# Designing a minibinder against a Bacillaceae NlpC/P60 domain

Loops that mix aromatic rings, charged side chains and exposed backbone set a binder a double task: covering nonpolar surface while finding partners for the polar groups it takes out of water. This site, on an NlpC/P60 domain-containing protein from Bacillaceae, posed that problem to a 94-residue minibinder.

Target sequence: MATAEAIKSEAVYGDGSNVPVVEVGNKWIGNSVYVFGGGRNQSDIARGRFDCSSFVHWAFNQVGVNLGPLTGTSTETLKHKGTAVSVSEMKPGDIVFFDTYKIDGHVGIYVGDGKFIGAQSSTGVAIADMTTGYWKKTFNGRVKRIIN

Starting binder: QDLESVEIPLEDLRQFTQELIAEHDSPAMRLLLKLLKANNDKEEITFSEFLAAASKAEREHGGKGKGYRFIISAFARRYKNPEIREVFRRFLEQ

The predicted pose of the binder on its target:
Amino acid sequence: MATAEAIKSEAVYGDGSNVPVVEVGNKWIGNSVYVFGGGRNQSDIARGRFDCSSFVHWAFNQVGVNLGPLTGTSTETLKHKGTAVSVSEMKPGDIVFFDTYKIDGHVGIYVGDGKFIGAQSSTGVAIADMTTGYWKKTFNGRVKRIIN
Amino acid sequence: QDLESVEIPLEDLRQFTQELIAEHDSPAMRLLLKLLKANNDKEEITFSEFLAAASKAEREHGGKGKGYRFIISAFARRYKNPEIREVFRRFLEQ
């Protein structure tokens, strides 16, 4: 049973909804580093070493959802998980895809209010605004709902 | 617009460099990535700025073979935007 203090701590990010998958990664903000191919063994995870797809896999695993074999996880495997959702209907916990230098080259977890949490090459795990700048330009409209 | 002034999304360069390091690690490529991360408040850099960072990284490590020209060749083949691929290709032709 969460206390008022625990609830405040867990609601630092997002729109105030109680969606654990968007919150489990908050501890890695400022405490992680982006490593392509990282986050696919216990040592990497313990040290906060993730890439975009391994962070998403890790976050869902923390809430009891297995998105397939960890070592085989990529943006390509994740785009086939769950059900497609229109951008206008997306909600916290949905995963969102971006065309970086390649199509579907990046993935994160929508946290509400036009923002997502994901492992980014410059910062490690961070919350980013997908309504402006690079992430707006690269958001490709692919949204997948894993948890209803 | 000449090759030197073409702007490239910095996050694309970072992500691609990370991927290449996983495939073909070298001290020069790791330094290049560090230099690309140091401009964290920019969204884009010019091709000439990228070349300057890549050249600095290669000089400081006296790199063998797989330096910045390897990265440029990979971009010329793998970047989704054909106009940017062409910038990389034209550089390699000189």

All structures and outcomes were computed, with each effect judged from a modelled interface and none confirmed by experiment. Each round was built on and compared with the reference, the best design up to that point.

## 1. Q15H

Q15H, in the binder's first helix, gave a poorer predicted binder. Gln15 had rested against target Thr100 and Tyr101, hydrogen bonding to Thr100 and the Gly105 backbone. The variant could not be placed reliably, perhaps because a rigid ring cannot reproduce the reach of a flexible amide.

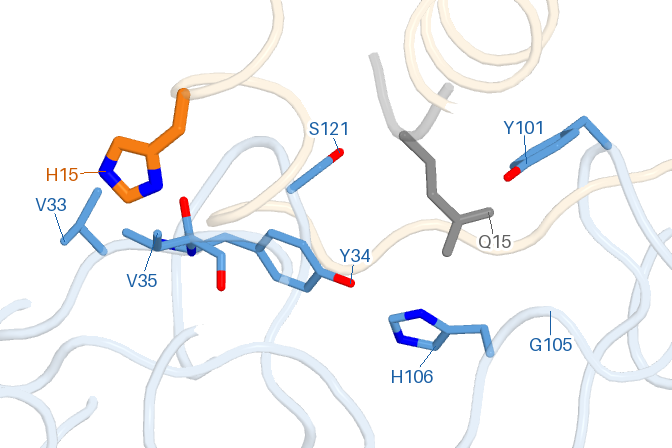
Q15H overlaid on the earlier pose, with the old side chain gray, the new one orange and target residues, including Tyr101, Gly105 and His106, blue. Dashes in these pictures mark polar contacts in a single prediction; the discussion ignores those that don't recur across predictions.

## 2. N40L

The loop substitution N40L made the design a poorer predicted binder. Binder Asn40 had no steady contact with the target, yet the leucine variant's pose was uncertain. The contacts did not explain this.

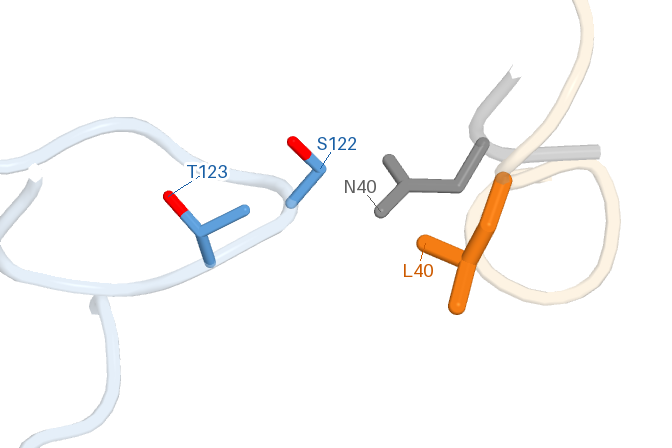
N40L with target Ser122 and Thr123.

## 3. Y79S

With Y79S, also in a loop, the design was a poorer predicted binder. Binder Tyr79 had leaned against target Tyr101, and no dependable pose emerged with serine, which was probably too small to cover that ring.

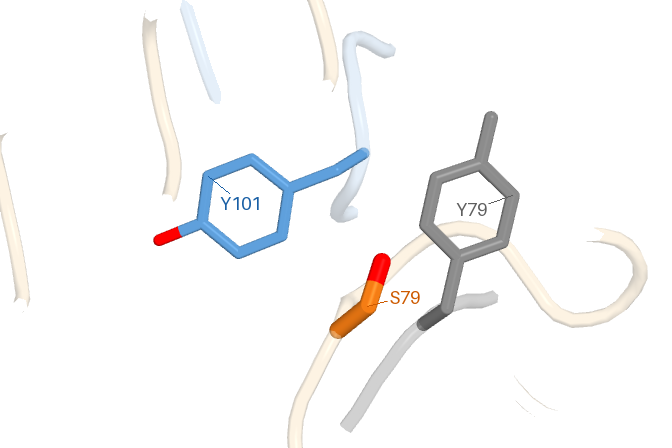
Y79S overlaid on the earlier pose, with target Tyr101.

## 4. E11L

E11L, in the first helix, produced a poorer predicted binder. Glu11 had hydrogen bonded to target Ser121, including its backbone, while lying against Tyr134 and Trp135. Leucine's side chain cannot form hydrogen bonds, which may be why the variant had no clear placement.

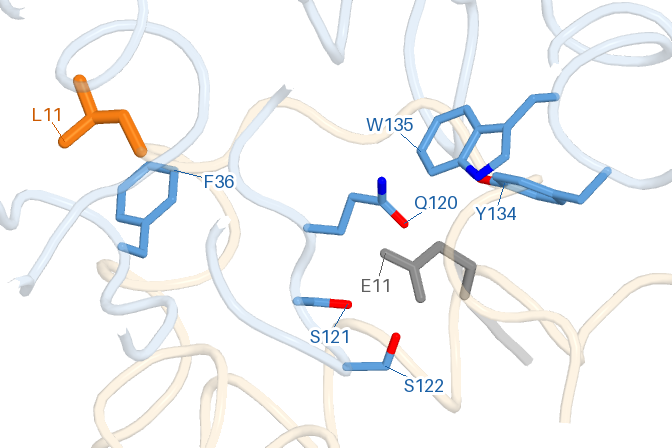
E11L overlaid on the earlier pose, with target Ser121, Tyr134 and Trp135.

## 5. E19W

Further along that helix, E19W yielded a poorer predicted binder. Glu19 had touched target Phe36 and Tyr101, hydrogen bonded to Tyr101 and formed a salt bridge with Lys102. The variant's pose was unresolved, and either lost charge or added bulk could have been responsible.

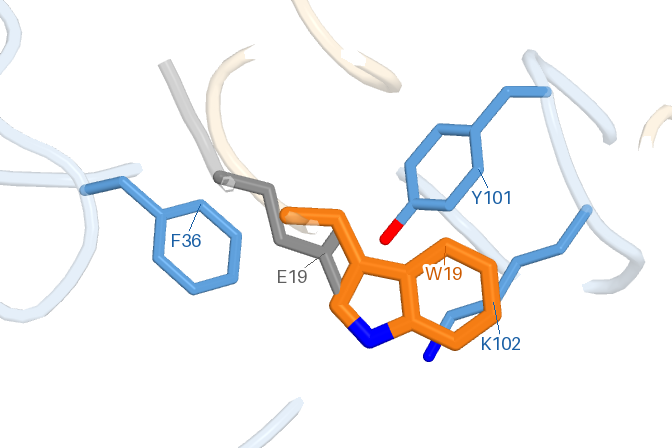
E19W with target Phe36, Tyr101 and Lys102.

## 6. A22Y

A22Y, late in the first helix, gave a far better predicted binder and became the reference. Alanine had touched only target Phe36, whereas tyrosine also reached Gly37. Binder Gln15 meanwhile exchanged its hydrogen bond to the target's Gly105 backbone for one to His106. The helix may have settled differently, although these small changes did not clearly account for so large a gain.

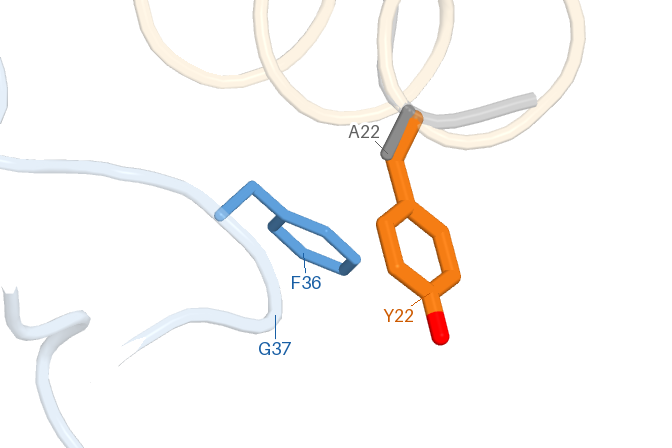
A22Y with target Phe36 and Gly37.

## 7. E19Q

The E19Q variant was a far poorer predicted binder. Glutamine kept the contact with target Phe36 and the hydrogen bond to Tyr101, but lost the salt bridge to Lys102. Because glutamine is nearly glutamate's shape, the comparison pointed to negative charge as the important property.

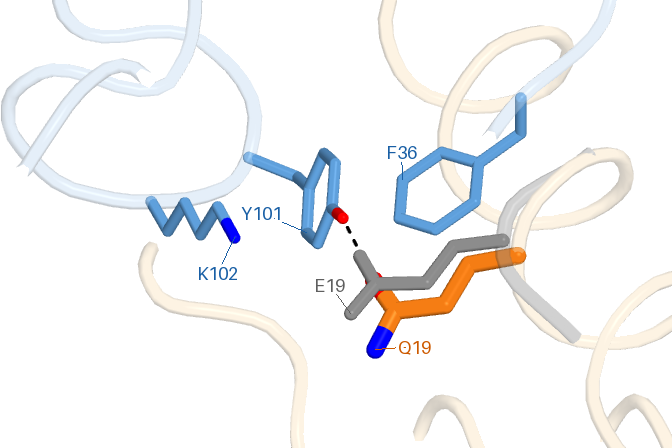
E19Q with target Phe36, Tyr101 and Lys102.

## 8. E43F

E43F, in a binder loop, led to a poorer predicted binder. In the reference, Glu43 met target Gly133, hydrogen bonded to the Tyr134 backbone and paired with Lys137. Phenylalanine only grazed Gly133 and Tyr134, suggesting that this patch needed a polar partner. Binder Glu11 and Arg14 also lost touch with target Trp135 and Ser122, respectively.

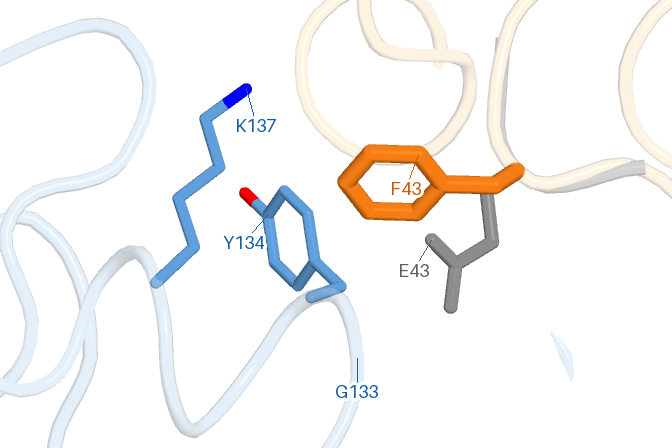
E43F with target Gly133, Tyr134 and Lys137.

## 9. E19M/Y79P

Together, E19M/Y79P made a far poorer predicted binder, with no trustworthy pose. Methionine removed the charge facing target Lys102, while proline removed an aromatic neighbor of target Tyr101 and may have strained the binder's loop. Their effects could not be separated.

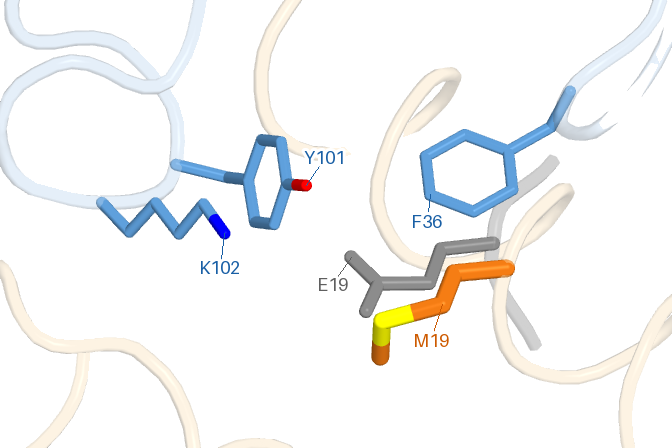
E19M with target Phe36, Tyr101 and Lys102.

## 10. D2S/Y22S

D2S/Y22S was a comparable predicted binder, so the reference kept Asp2 and Tyr22. Binder loop position 2 had no lasting target contact in either form. Ser22 still touched target Phe36 but no longer reached Gly37. Unless D2S masked a loss, neither the aromatic ring nor the Gly37 contact was essential to the gain in round 6.

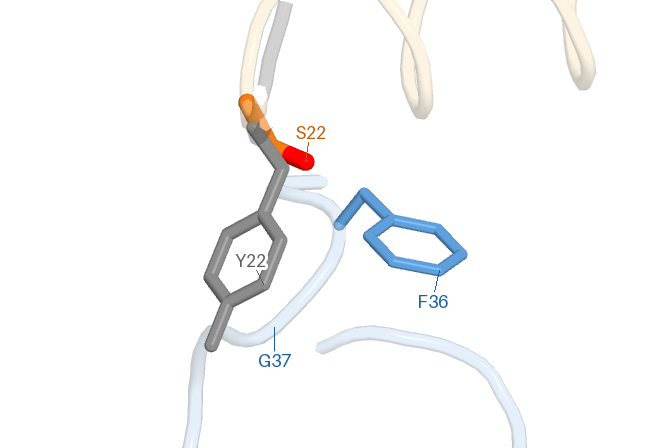
Y22S with target Phe36 and Gly37.

## 11. F16H

The first-helix substitution F16H resulted in a far poorer predicted binder. Phe16 had lain against target Tyr101, and the histidine variant could not be confidently positioned. A more polar side chain probably suited this hydrophobic contact badly.

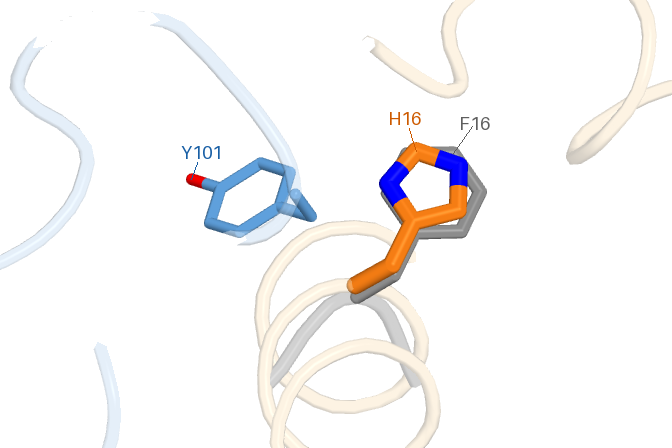
F16H with target Tyr101.

## 12. F16M/K80R

F16M/K80R gave a far better predicted binder, and both substitutions joined A22Y in the reference. Met16 preserved the contact with target Tyr101. In the binder's loop, Arg80 retained lysine's contacts with target Asp99, Tyr101 and Lys102, including the backbone-to-backbone hydrogen bond with Tyr101. It also reached Ile103 and hydrogen bonded to the backbones of Asp99 and Thr100, while binder Arg78 came to rest on target Tyr101.

Arginine's guanidinium group can donate to several carbonyls at once, a plausible source of the gain, but neither substitution was tested alone.

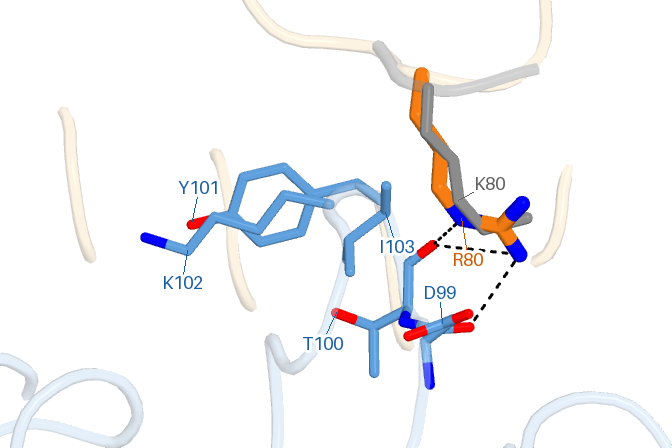
K80R with target Asp99, Thr100, Tyr101, Lys102 and Ile103.

## 13. D12T/R14S

With D12T/R14S in the first helix, the design was a far poorer predicted binder and lacked a reliable pose. Asp12 had touched and hydrogen bonded to both target Tyr101, through that residue's backbone, and Tyr134. Binder Arg14 had touched target Ser122. Losing the aspartate's bridge between the tyrosines was a plausible cause, though R14S may have contributed.

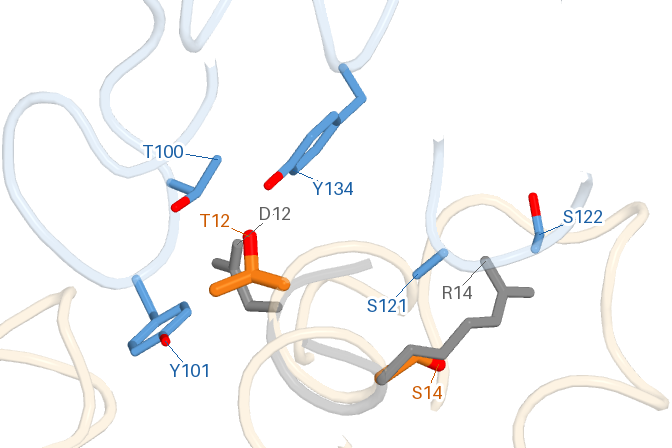
D12T/R14S overlaid on the earlier pose, with target Tyr101, Ser122 and Tyr134.

## 14. Q15E/R80K

The pair Q15E/R80K produced a poorer predicted binder. Glu15 kept contact with target Tyr101 and the hydrogen bond to His106 but let go of Thr100. Lys80 gave up target Ile103 and the hydrogen bonds to the Asp99 and Thr100 backbones. Both substitutions reduced the capacity to donate hydrogen bonds, so either could have mattered.

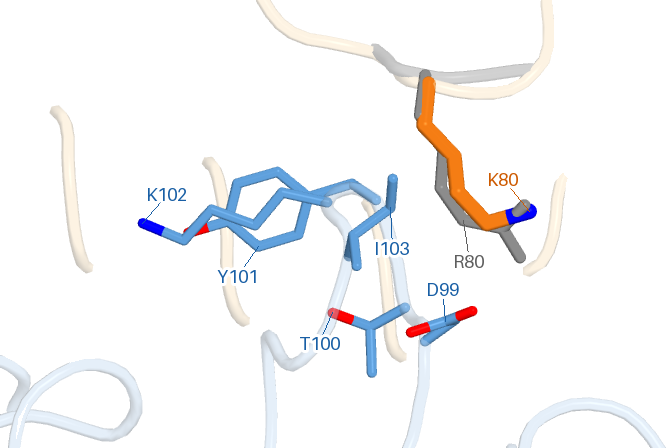
R80K with target Asp99, Thr100, Tyr101, Lys102 and Ile103.

## 15. Q18A

Q18A, in the first helix, made a far poorer predicted binder. Gln18 had sat against target Tyr34 and hydrogen bonded to its backbone. Alanine's methyl group cannot make that bond, and the variant's uncertain placement suggested that an anchor had been removed.

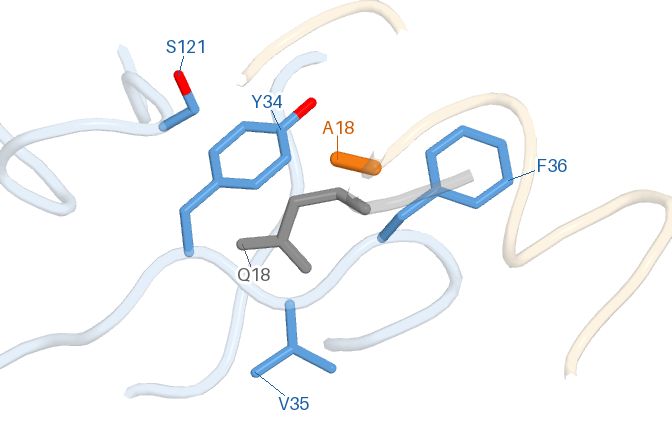
Q18A with target Tyr34, Val35, Phe36 and Ser121.

## 16. R14I

The R14I variant was a better predicted binder and became the reference. Where arginine had touched target Ser122, isoleucine lay against both Ser121 and Ser122. Binder Glu11 gained a hydrogen bond to target Ser122, while binder Gln15 and Glu19 regained their respective contacts with the target's Gly105 backbone and Tyr101. A compact, branched side chain may have let the helix fit more closely.

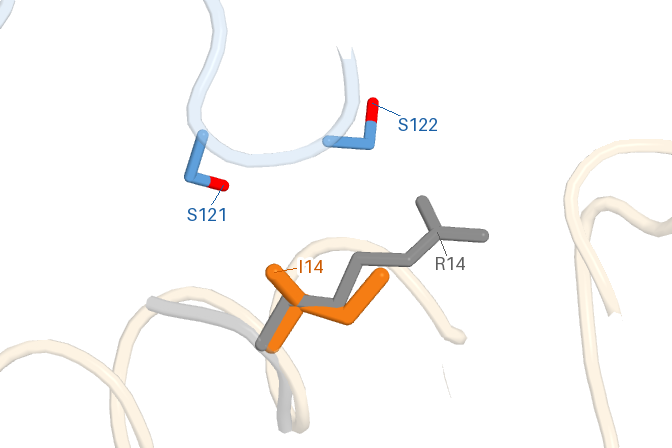
R14I with target Ser121 and Ser122.

## The final design

The best design carried R14I/F16M/A22Y/K80R. It was a far better predicted binder than the start, with a confidently modelled interface.

Final sequence: QDLESVEIPLEDLIQMTQELIYEHDSPAMRLLLKLLKANNDKEEITFSEFLAAASKAEREHGGKGKGYRFIISAFARRYRNPEIREVFRRFLEQ

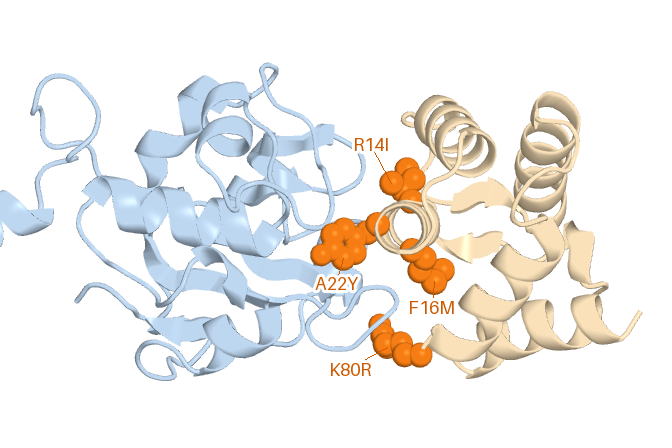
The final complex, with the target pale blue, the binder pale orange and the side chains that differ from the start as orange spheres.

## What the target wanted

The predictions favored a first helix carrying specific polar groups: Glu11 for target Ser121 and Ser122, Asp12 between target Tyr101 and Tyr134, Gln15 for target Thr100, Gln18 for the target's Tyr34 backbone, and a negative charge at position 19 for target Lys102. In the binder's loops, they favored Glu43 at the target's Tyr134 backbone and, on evidence from paired substitutions, Arg80 along the backbone of target Asp99 and Thr100.

Around this network, the preferred designs enclosed target Tyr101 with binder Tyr79 and a nonpolar residue at position 16, and set Ile14 against the target's serines. Binder position 22, beside target Phe36, did better with tyrosine than alanine, although serine appeared tolerable. The predictions argued against neutralizing Glu19, trading hydrogen-bonding side chains for hydrophobic ones, putting a polar ring at position 16 or shrinking Tyr79.